# Fitting a minibinder to the helices and loop of a sigma-70 target

The site on this target, RNA polymerase subunit sigma-70 from an unclassified Sporosarcina (possibly just one domain of it), posed a problem of mixed chemistry. Leucines, isoleucines and tyrosines lay among charged and polar side chains, spread over helices and a neighbouring loop. A binder had to cover the greasy patches without leaving polar groups stranded.

Target sequence: MKKRGKIKKGLVSQLKENGTTAQHHMDMVDNYLTMWDMAQALEVDFHNNGVKVMTSTGSKINPSIPEYTKTNNQMLRLLSEMGLKPVRQEPEVDPDEDY

Starting binder, 64 residues: SILREADEAIERILRLPKEQRRPELNRLFGEYVRKYEEAPEGGDKIMYLVAANRAFYYYLTVNQ

All structures and outcomes here were computed, and none was measured in an assay. In each round a script made substitutions in the running best, which was replaced only if the variant was predicted to do better. The binder met the target with its second helix, home to positions 22 through 37, and its third, home to 46 through 61.

## Round 1: Asn26Phe and Tyr59Trp

For binding to the target, Asn26Phe with Tyr59Trp was predicted to be beneficial. Asn26 had hydrogen-bonded to the backbone of target Val87, whereas phenylalanine lay against Leu84 and Pro86 in the same loop. Trp59 still touched target Gln14 but lost the tyrosine's hydrogen bond. Added nonpolar contact may have outweighed the lost bonds, though neither substitution could take sole credit. Both were carried forward.

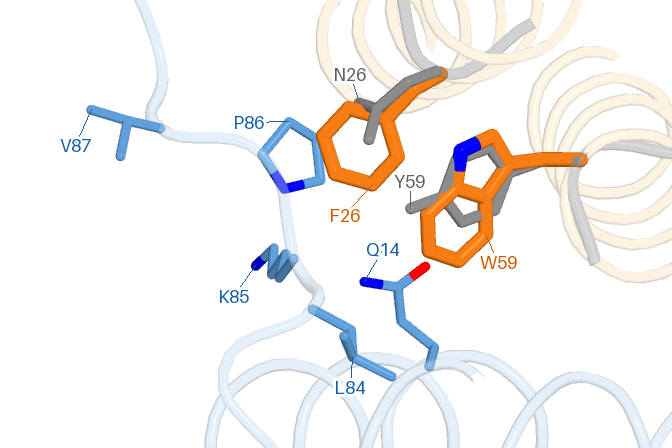
Asn26Phe and Tyr59Trp with target Gln14 and Leu84 to Val87; old side chains are gray, new ones orange and target residues blue. Here and below, any dashes link polar atoms that lie close in one sampled model; the text follows the consensus of the predictions, so the two can differ.

## Round 2: Phe26Asn and Phe29Trp

In the Phe26Asn, Phe29Trp variant, the modelled interaction was weakened. Asn26 regained its bond to target Val87 but left Leu84. Trp29 kept target Pro86 and exchanged Leu76 for Leu79 and Lys85. Either substitution could have been responsible, and the running best stood.

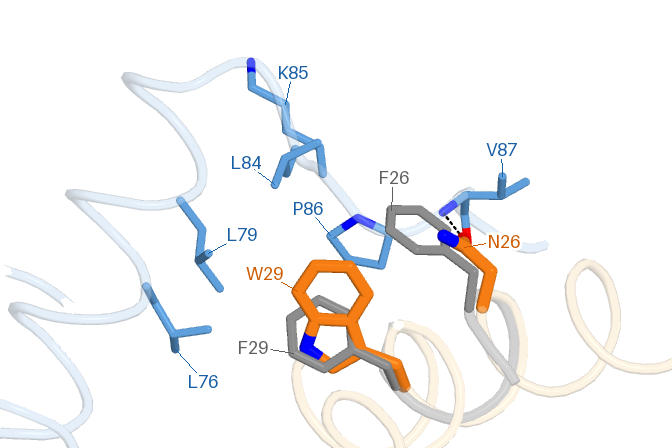
Phe26Asn and Phe29Trp with target Leu76, Leu79 and Leu84 to Val87.

## Round 3: Arg22Ser and Gly30Gln

Arg22Ser with Gly30Gln was a probable impairment to predicted binding. Serine, far shorter than arginine, lost the hydrogen bond to target Gln14. Gln30 rested on target Pro86, which glycine had only grazed, but this apparently brought no net benefit. Neither was kept.

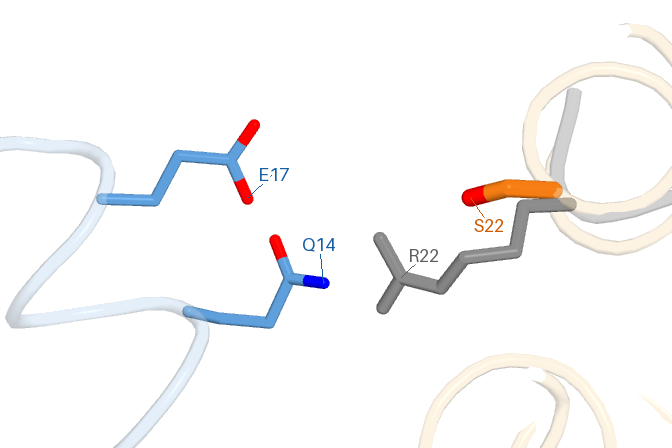
Arg22Ser with target Gln14 and Glu17.

## Round 4: Tyr57Asp and Gln64Ser

Computed for Tyr57Asp with Gln64Ser: much weaker binding. Asp57 stayed near target Ile7 and hydrogen-bonded to target Trp36, but gave up Lys3. In the binder's tail, Ser64 lost glutamine's hold on target Lys6 and Lys9, including a backbone hydrogen bond. The binder also shifted, perhaps because shorter side chains anchored this end poorly. The pair was dropped.

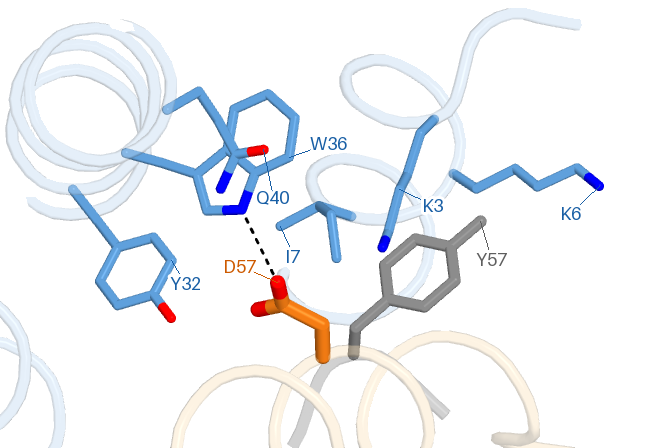
Tyr57Asp with target Lys3, Ile7 and Trp36.

## Round 5: Val50Trp and Phe56Leu

What Val50Trp and Phe56Leu did to predicted binding was weaken it greatly. Trp50 hydrogen-bonded to target Glu43 and reached Phe46 and His47, but left Tyr68. Phe56 had spanned target Leu11, Tyr32 and Leu79; leucine retained only Leu79. Excess bulk at one position or too little at the other could explain this. Neither went forward.

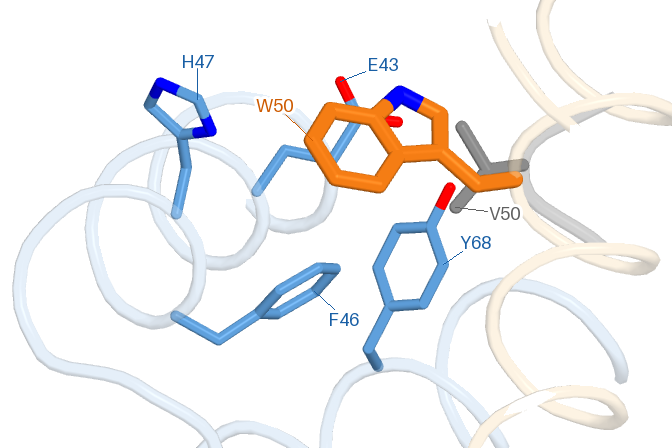
Val50Trp with target Glu43, Phe46, His47 and Tyr68.

## Round 6: Phe56Leu and Tyr57Phe

Phe56Leu with Tyr57Phe was predicted to be strongly detrimental. Leu56 again lost target Leu11 and Tyr32, this time picking up Pro86. Phe57 preserved the tyrosine's contacts with target Lys3 and Ile7. Suspicion therefore fell on the missing ring at 56, although that substitution was never tried alone. The running best stood.

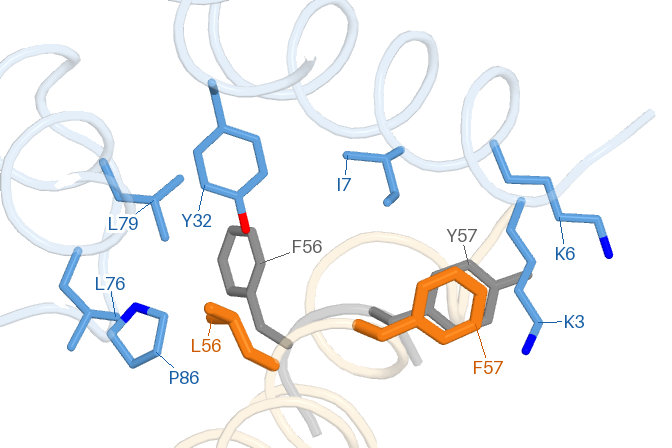
Phe56Leu and Tyr57Phe with target Lys3, Ile7, Tyr32, Leu79 and Pro86.

## Round 7: Val33Leu and Asn53Gln

With Val33Leu and Asn53Gln, the modelled interaction was strengthened. Leu33 kept valine's contact with target Leu76 and extended to Lys85 and Pro86. Gln53 hydrogen-bonded to target Tyr32, where asparagine had engaged Tyr68 and Asn72. Each side chain gained a carbon while keeping its character, and the extra reach plausibly helped. Together they entered the running best.

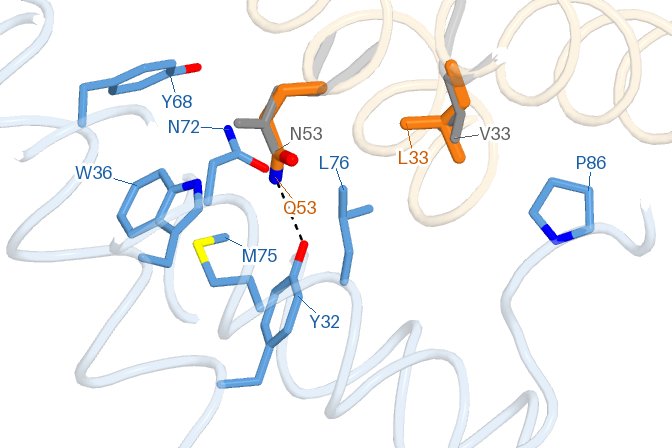
Val33Leu and Asn53Gln with target Tyr32, Tyr68, Asn72, Leu76 and Pro86.

## Round 8: Phe26Gln and Gln53Asn

Phe26Gln with Gln53Asn was a probable and large impairment in the predictions. Polar Gln26 abandoned target Leu84 and Pro86 and only brushed Val87, while Asn53 swapped target Tyr32 for its earlier partners. Binder Leu33 lost its contacts too, suggesting that the second helix had loosened. The variant was discarded.

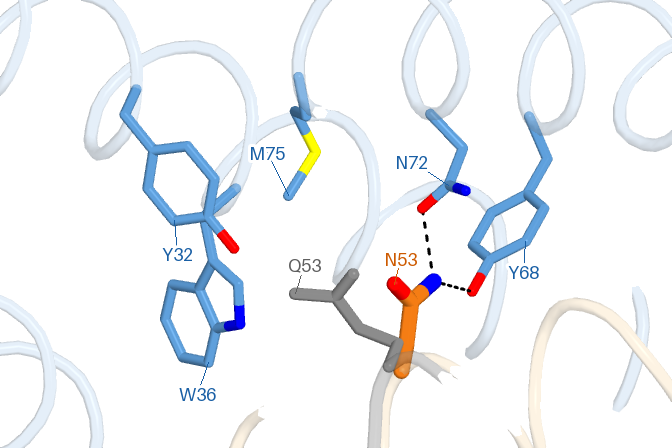
Gln53Asn with target Tyr32, Tyr68 and Asn72.

## Round 9: Lys35Glu

Computed for Lys35Glu: essentially unaltered binding. Neither lysine nor glutamate made lasting contact with the target, which probably explains why reversing the charge at this second-helix position mattered so little. The running best kept its lysine.

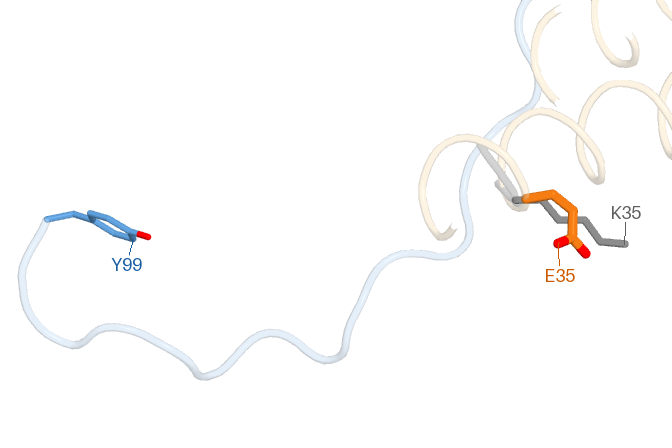
Lys35Glu with target Tyr99.

## Round 10: Glu37Met and Ile46Met

Glu37Met and Ile46Met weakened predicted binding sharply. Uncharged Met37 could not replace glutamate's salt bridge to target Arg88. Met46 held target Ile65 but lost Tyr68, as did binder Leu49 nearby. An ion pair and some nonpolar contact had vanished together, so the cost could not be divided. Neither was kept.

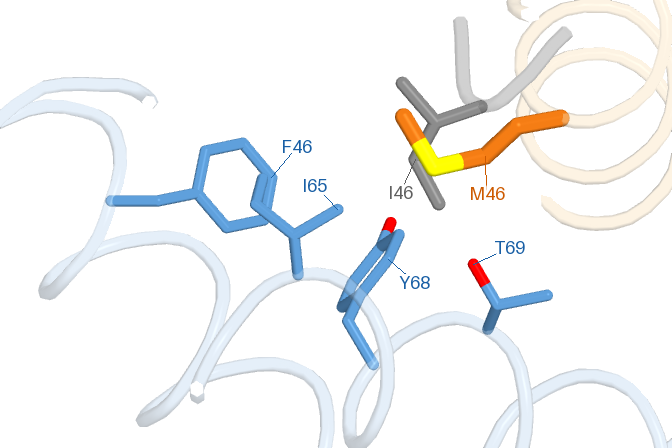
Ile46Met with target Phe46, Ile65 and Tyr68.

## Round 11: Glu37Lys

For binding to the target, Glu37Lys alone was predicted to be highly detrimental. The salt bridge to target Arg88 disappeared, and lysine found no new partner. Unlike the reversal at 35, this one broke an ion pair and put a positive charge near an arginine, both likely costs. Glu37 stayed.

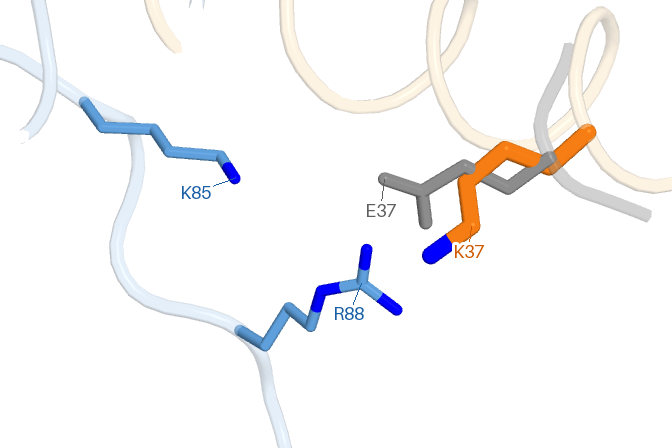
Glu37Lys with target Lys85 and Arg88.

## Round 12: Gly30Asn

In the Gly30Asn variant, the computed interaction was greatly weakened. Asparagine gained a hydrogen bond to the backbone of target Val87, yet binder Phe26 lost target Leu84, and binder Leu33 lost target Lys85 and Pro86. Glycine, having no side chain, probably let the loop settle against these neighbours, a reading compatible with Gln30 in round 3. Gly30 stayed.

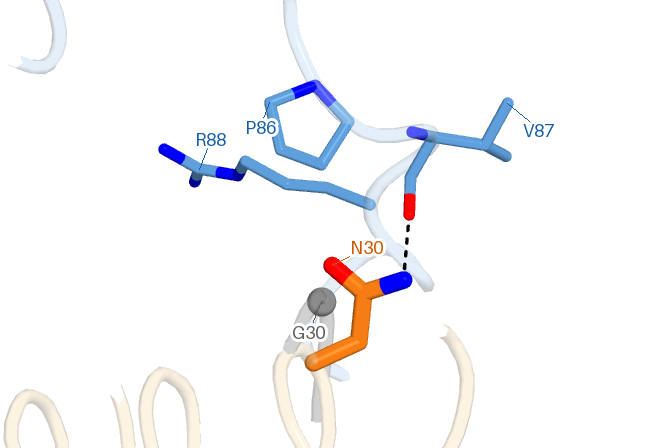
Gly30Asn with target Pro86, Val87 and Arg88.

## Round 13: Ile46Asn and Leu49Ile

Ile46Asn with Leu49Ile amounted to a probable impairment of modelled binding. Asn46 traded nonpolar contact with target Ile65 and Tyr68 for a hydrogen bond to Thr69. Ile49 kept target Asn72 and reached Leu76, but left Tyr68 and Thr69. Uncovering that tyrosine's ring may have been the cost. Both were dropped.

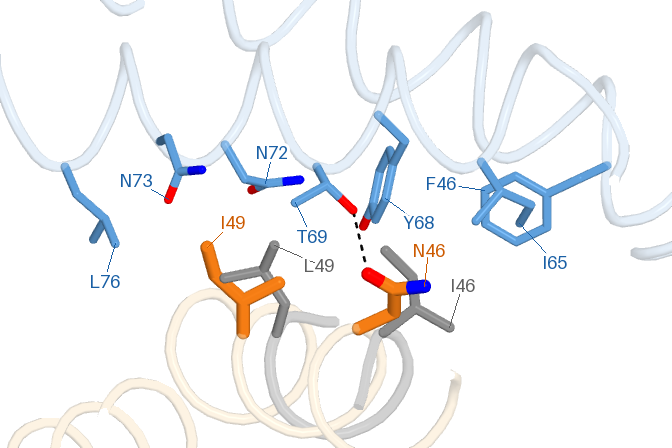
Ile46Asn and Leu49Ile with target Ile65, Tyr68, Thr69, Asn72 and Leu76.

## Round 14: Phe26Ile and Phe56His

Computed for Phe26Ile with Phe56His: far weaker binding. Ile26 touched target Pro86 and Val87 but missed Leu84. His56 hydrogen-bonded to target Tyr32, kept Leu79 and added Pro86, but lost Leu11. A branched chain and a smaller polar ring seemed poor stand-ins for the phenylalanines, though their effects were not separated. The running best stood.

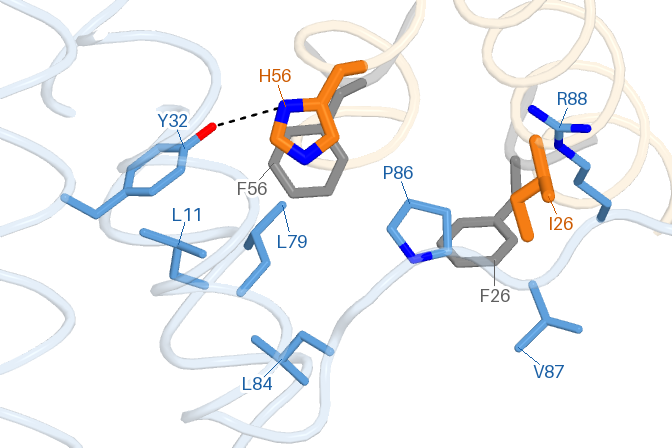
Phe26Ile and Phe56His with target Leu11, Tyr32, Leu79, Leu84, Pro86 and Val87.

## Round 15: Phe29Trp

What Phe29Trp did to predicted binding was strengthen it. The broader indole ring kept target Leu76, Leu79 and Pro86 and added Lys85, plausibly filling the junction of helix and loop better. Binder Trp59 also took over target Leu84 from binder Phe26. In hindsight, round 2 may have suffered from Phe26Asn, although positions 33 and 53 had since changed. Trp29 joined the running best.

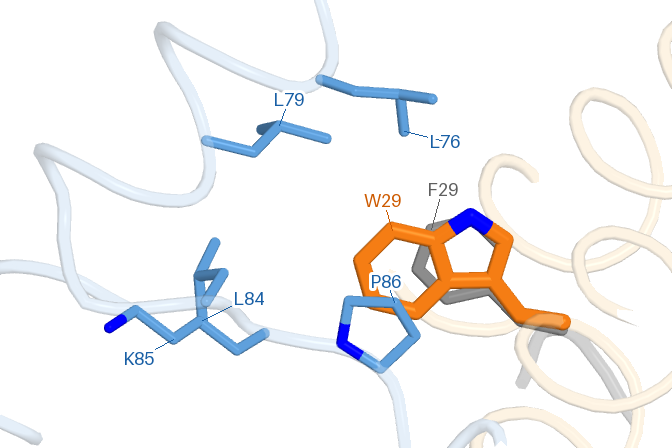
Phe29Trp with target Leu76, Leu79, Lys85 and Pro86.

## Round 16: Trp29Met and Glu31Lys

Trp29Met with Glu31Lys was predicted to be very detrimental. Methionine retained only target Pro86 from the indole's footprint, and binder Glu37 lost its salt bridge. Position 31 had marginal contact either way, with target Val87 before and Asp98 after, making the lost ring the likelier cause. Neither was kept.

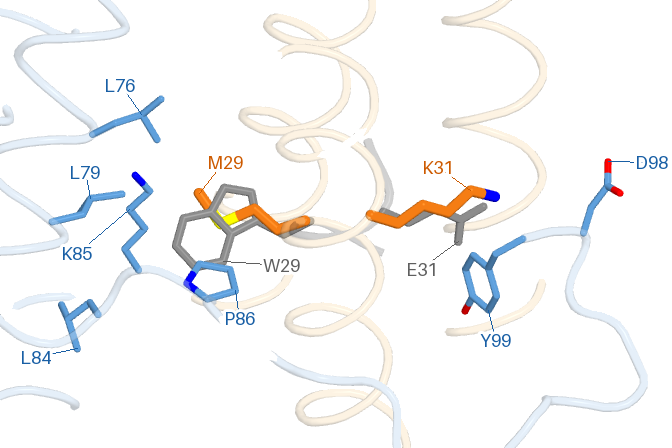
Trp29Met and Glu31Lys with target Leu76, Leu79, Lys85, Pro86 and Asp98.

## Round 17: Arg22Gln and Leu60Thr

In the Arg22Gln, Leu60Thr variant, the modelled interaction was much weakened. Gln22 lost the hydrogen bond to target Gln14. Leu60 had nestled against target Ile7, Gly10 and Leu11, which the smaller, more polar threonine merely skimmed. Both replacements may have been too short, and the Glu37 salt bridge was lost as well. The running best stood.

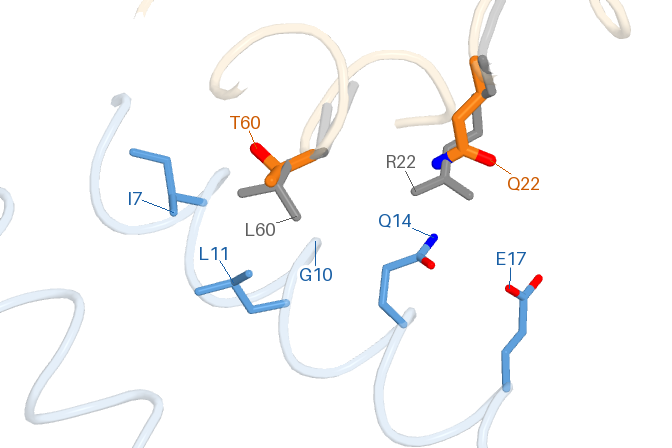
Arg22Gln and Leu60Thr with target Ile7, Gly10, Leu11 and Gln14.

## Round 18: Glu37Trp and Gln64Tyr

The predictions made Glu37Trp with Gln64Tyr a probable major impairment. Trp37 hardly met target Arg88 and could form no salt bridge, while Tyr64 lost glutamine's contacts with target Lys6 and Lys9. Aromatic bulk apparently could not replace these polar partnerships. The pair was discarded.

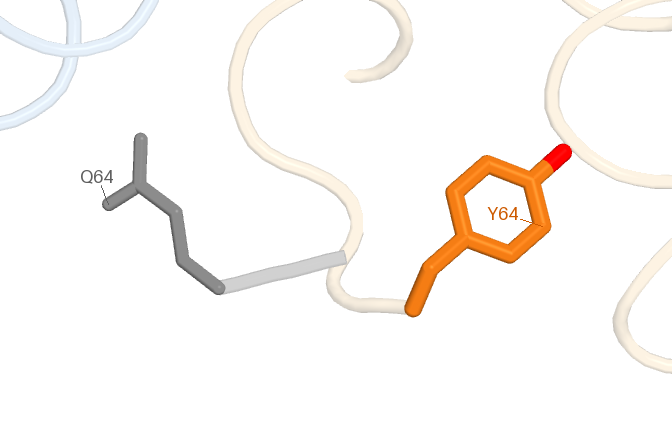
Gln64Tyr, with the old binder laid onto the new pose and no target residue close enough to draw.

## Round 19: Leu33Asp and Gln53Ile

Computed for Leu33Asp with Gln53Ile: much weaker binding. Asp33 formed a salt bridge with target Lys85 and kept Pro86, but left Leu76. Ile53 exchanged the hydrogen bond to target Tyr32 for contact with Met75 and Leu76. The new contacts apparently did not repay a charge beside a greasy patch and a lost polar partner. Neither went forward.

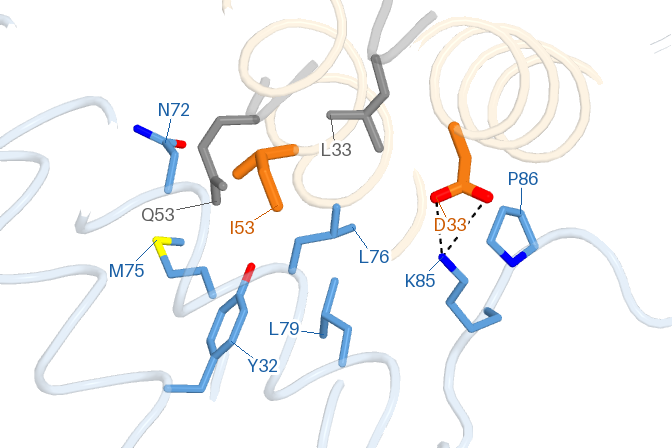
Leu33Asp and Gln53Ile with target Tyr32, Met75, Leu76, Lys85 and Pro86.

## What this target wants from a binder

The best design overall came from round 15 and carried Asn26Phe, Phe29Trp, Val33Leu, Asn53Gln and Tyr59Trp. It was predicted to bind far better than the start, with a confidently modelled interface.

Final binder: SILREADEAIERILRLPKEQRRPELFRLWGEYLRKYEEAPEGGDKIMYLVAAQRAFYYWLTVNQ

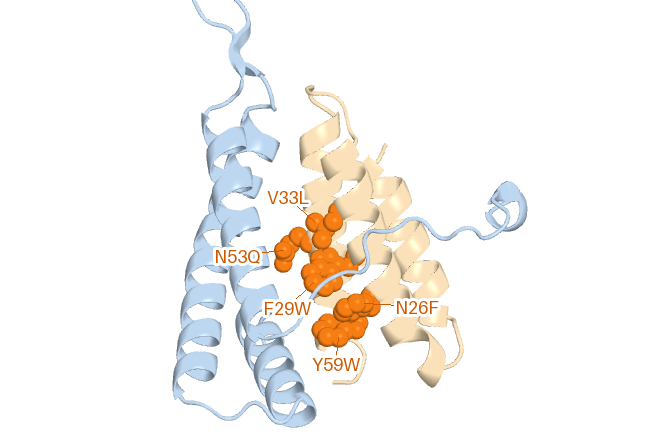
The final complex, with the target pale blue, the binder pale orange and side chains that differ from the start as orange spheres.

On the binder's second helix, the predictions favored large nonpolar side chains facing target Leu76, Leu79 and the loop around Pro86: phenylalanine at 26, tryptophan at 29 and leucine at 33. They also favored glycine at 30 and glutamate at 37, opposite target Arg88. Single substitutions supported 29, 30 and 37; the other preferences were inferred from pairs.

Along the third helix, the favored design placed nonpolar Ile46, Leu49 and Val50 around target Tyr68, aromatic rings at 56, 57 and 59, and Leu60 against target Ile7 and Leu11. Long polar side chains supplied hydrogen bonds, from binder Arg22, Gln53 and Gln64 to target Gln14, Tyr32 and the Lys6 backbone, respectively.

The predictions argued against adding a side chain at 30, removing the negative charge at 37, or shrinking the rings at 26, 29 and 56. Above all, they discouraged buying a new hydrogen bond or salt bridge at the expense of snug nonpolar contact.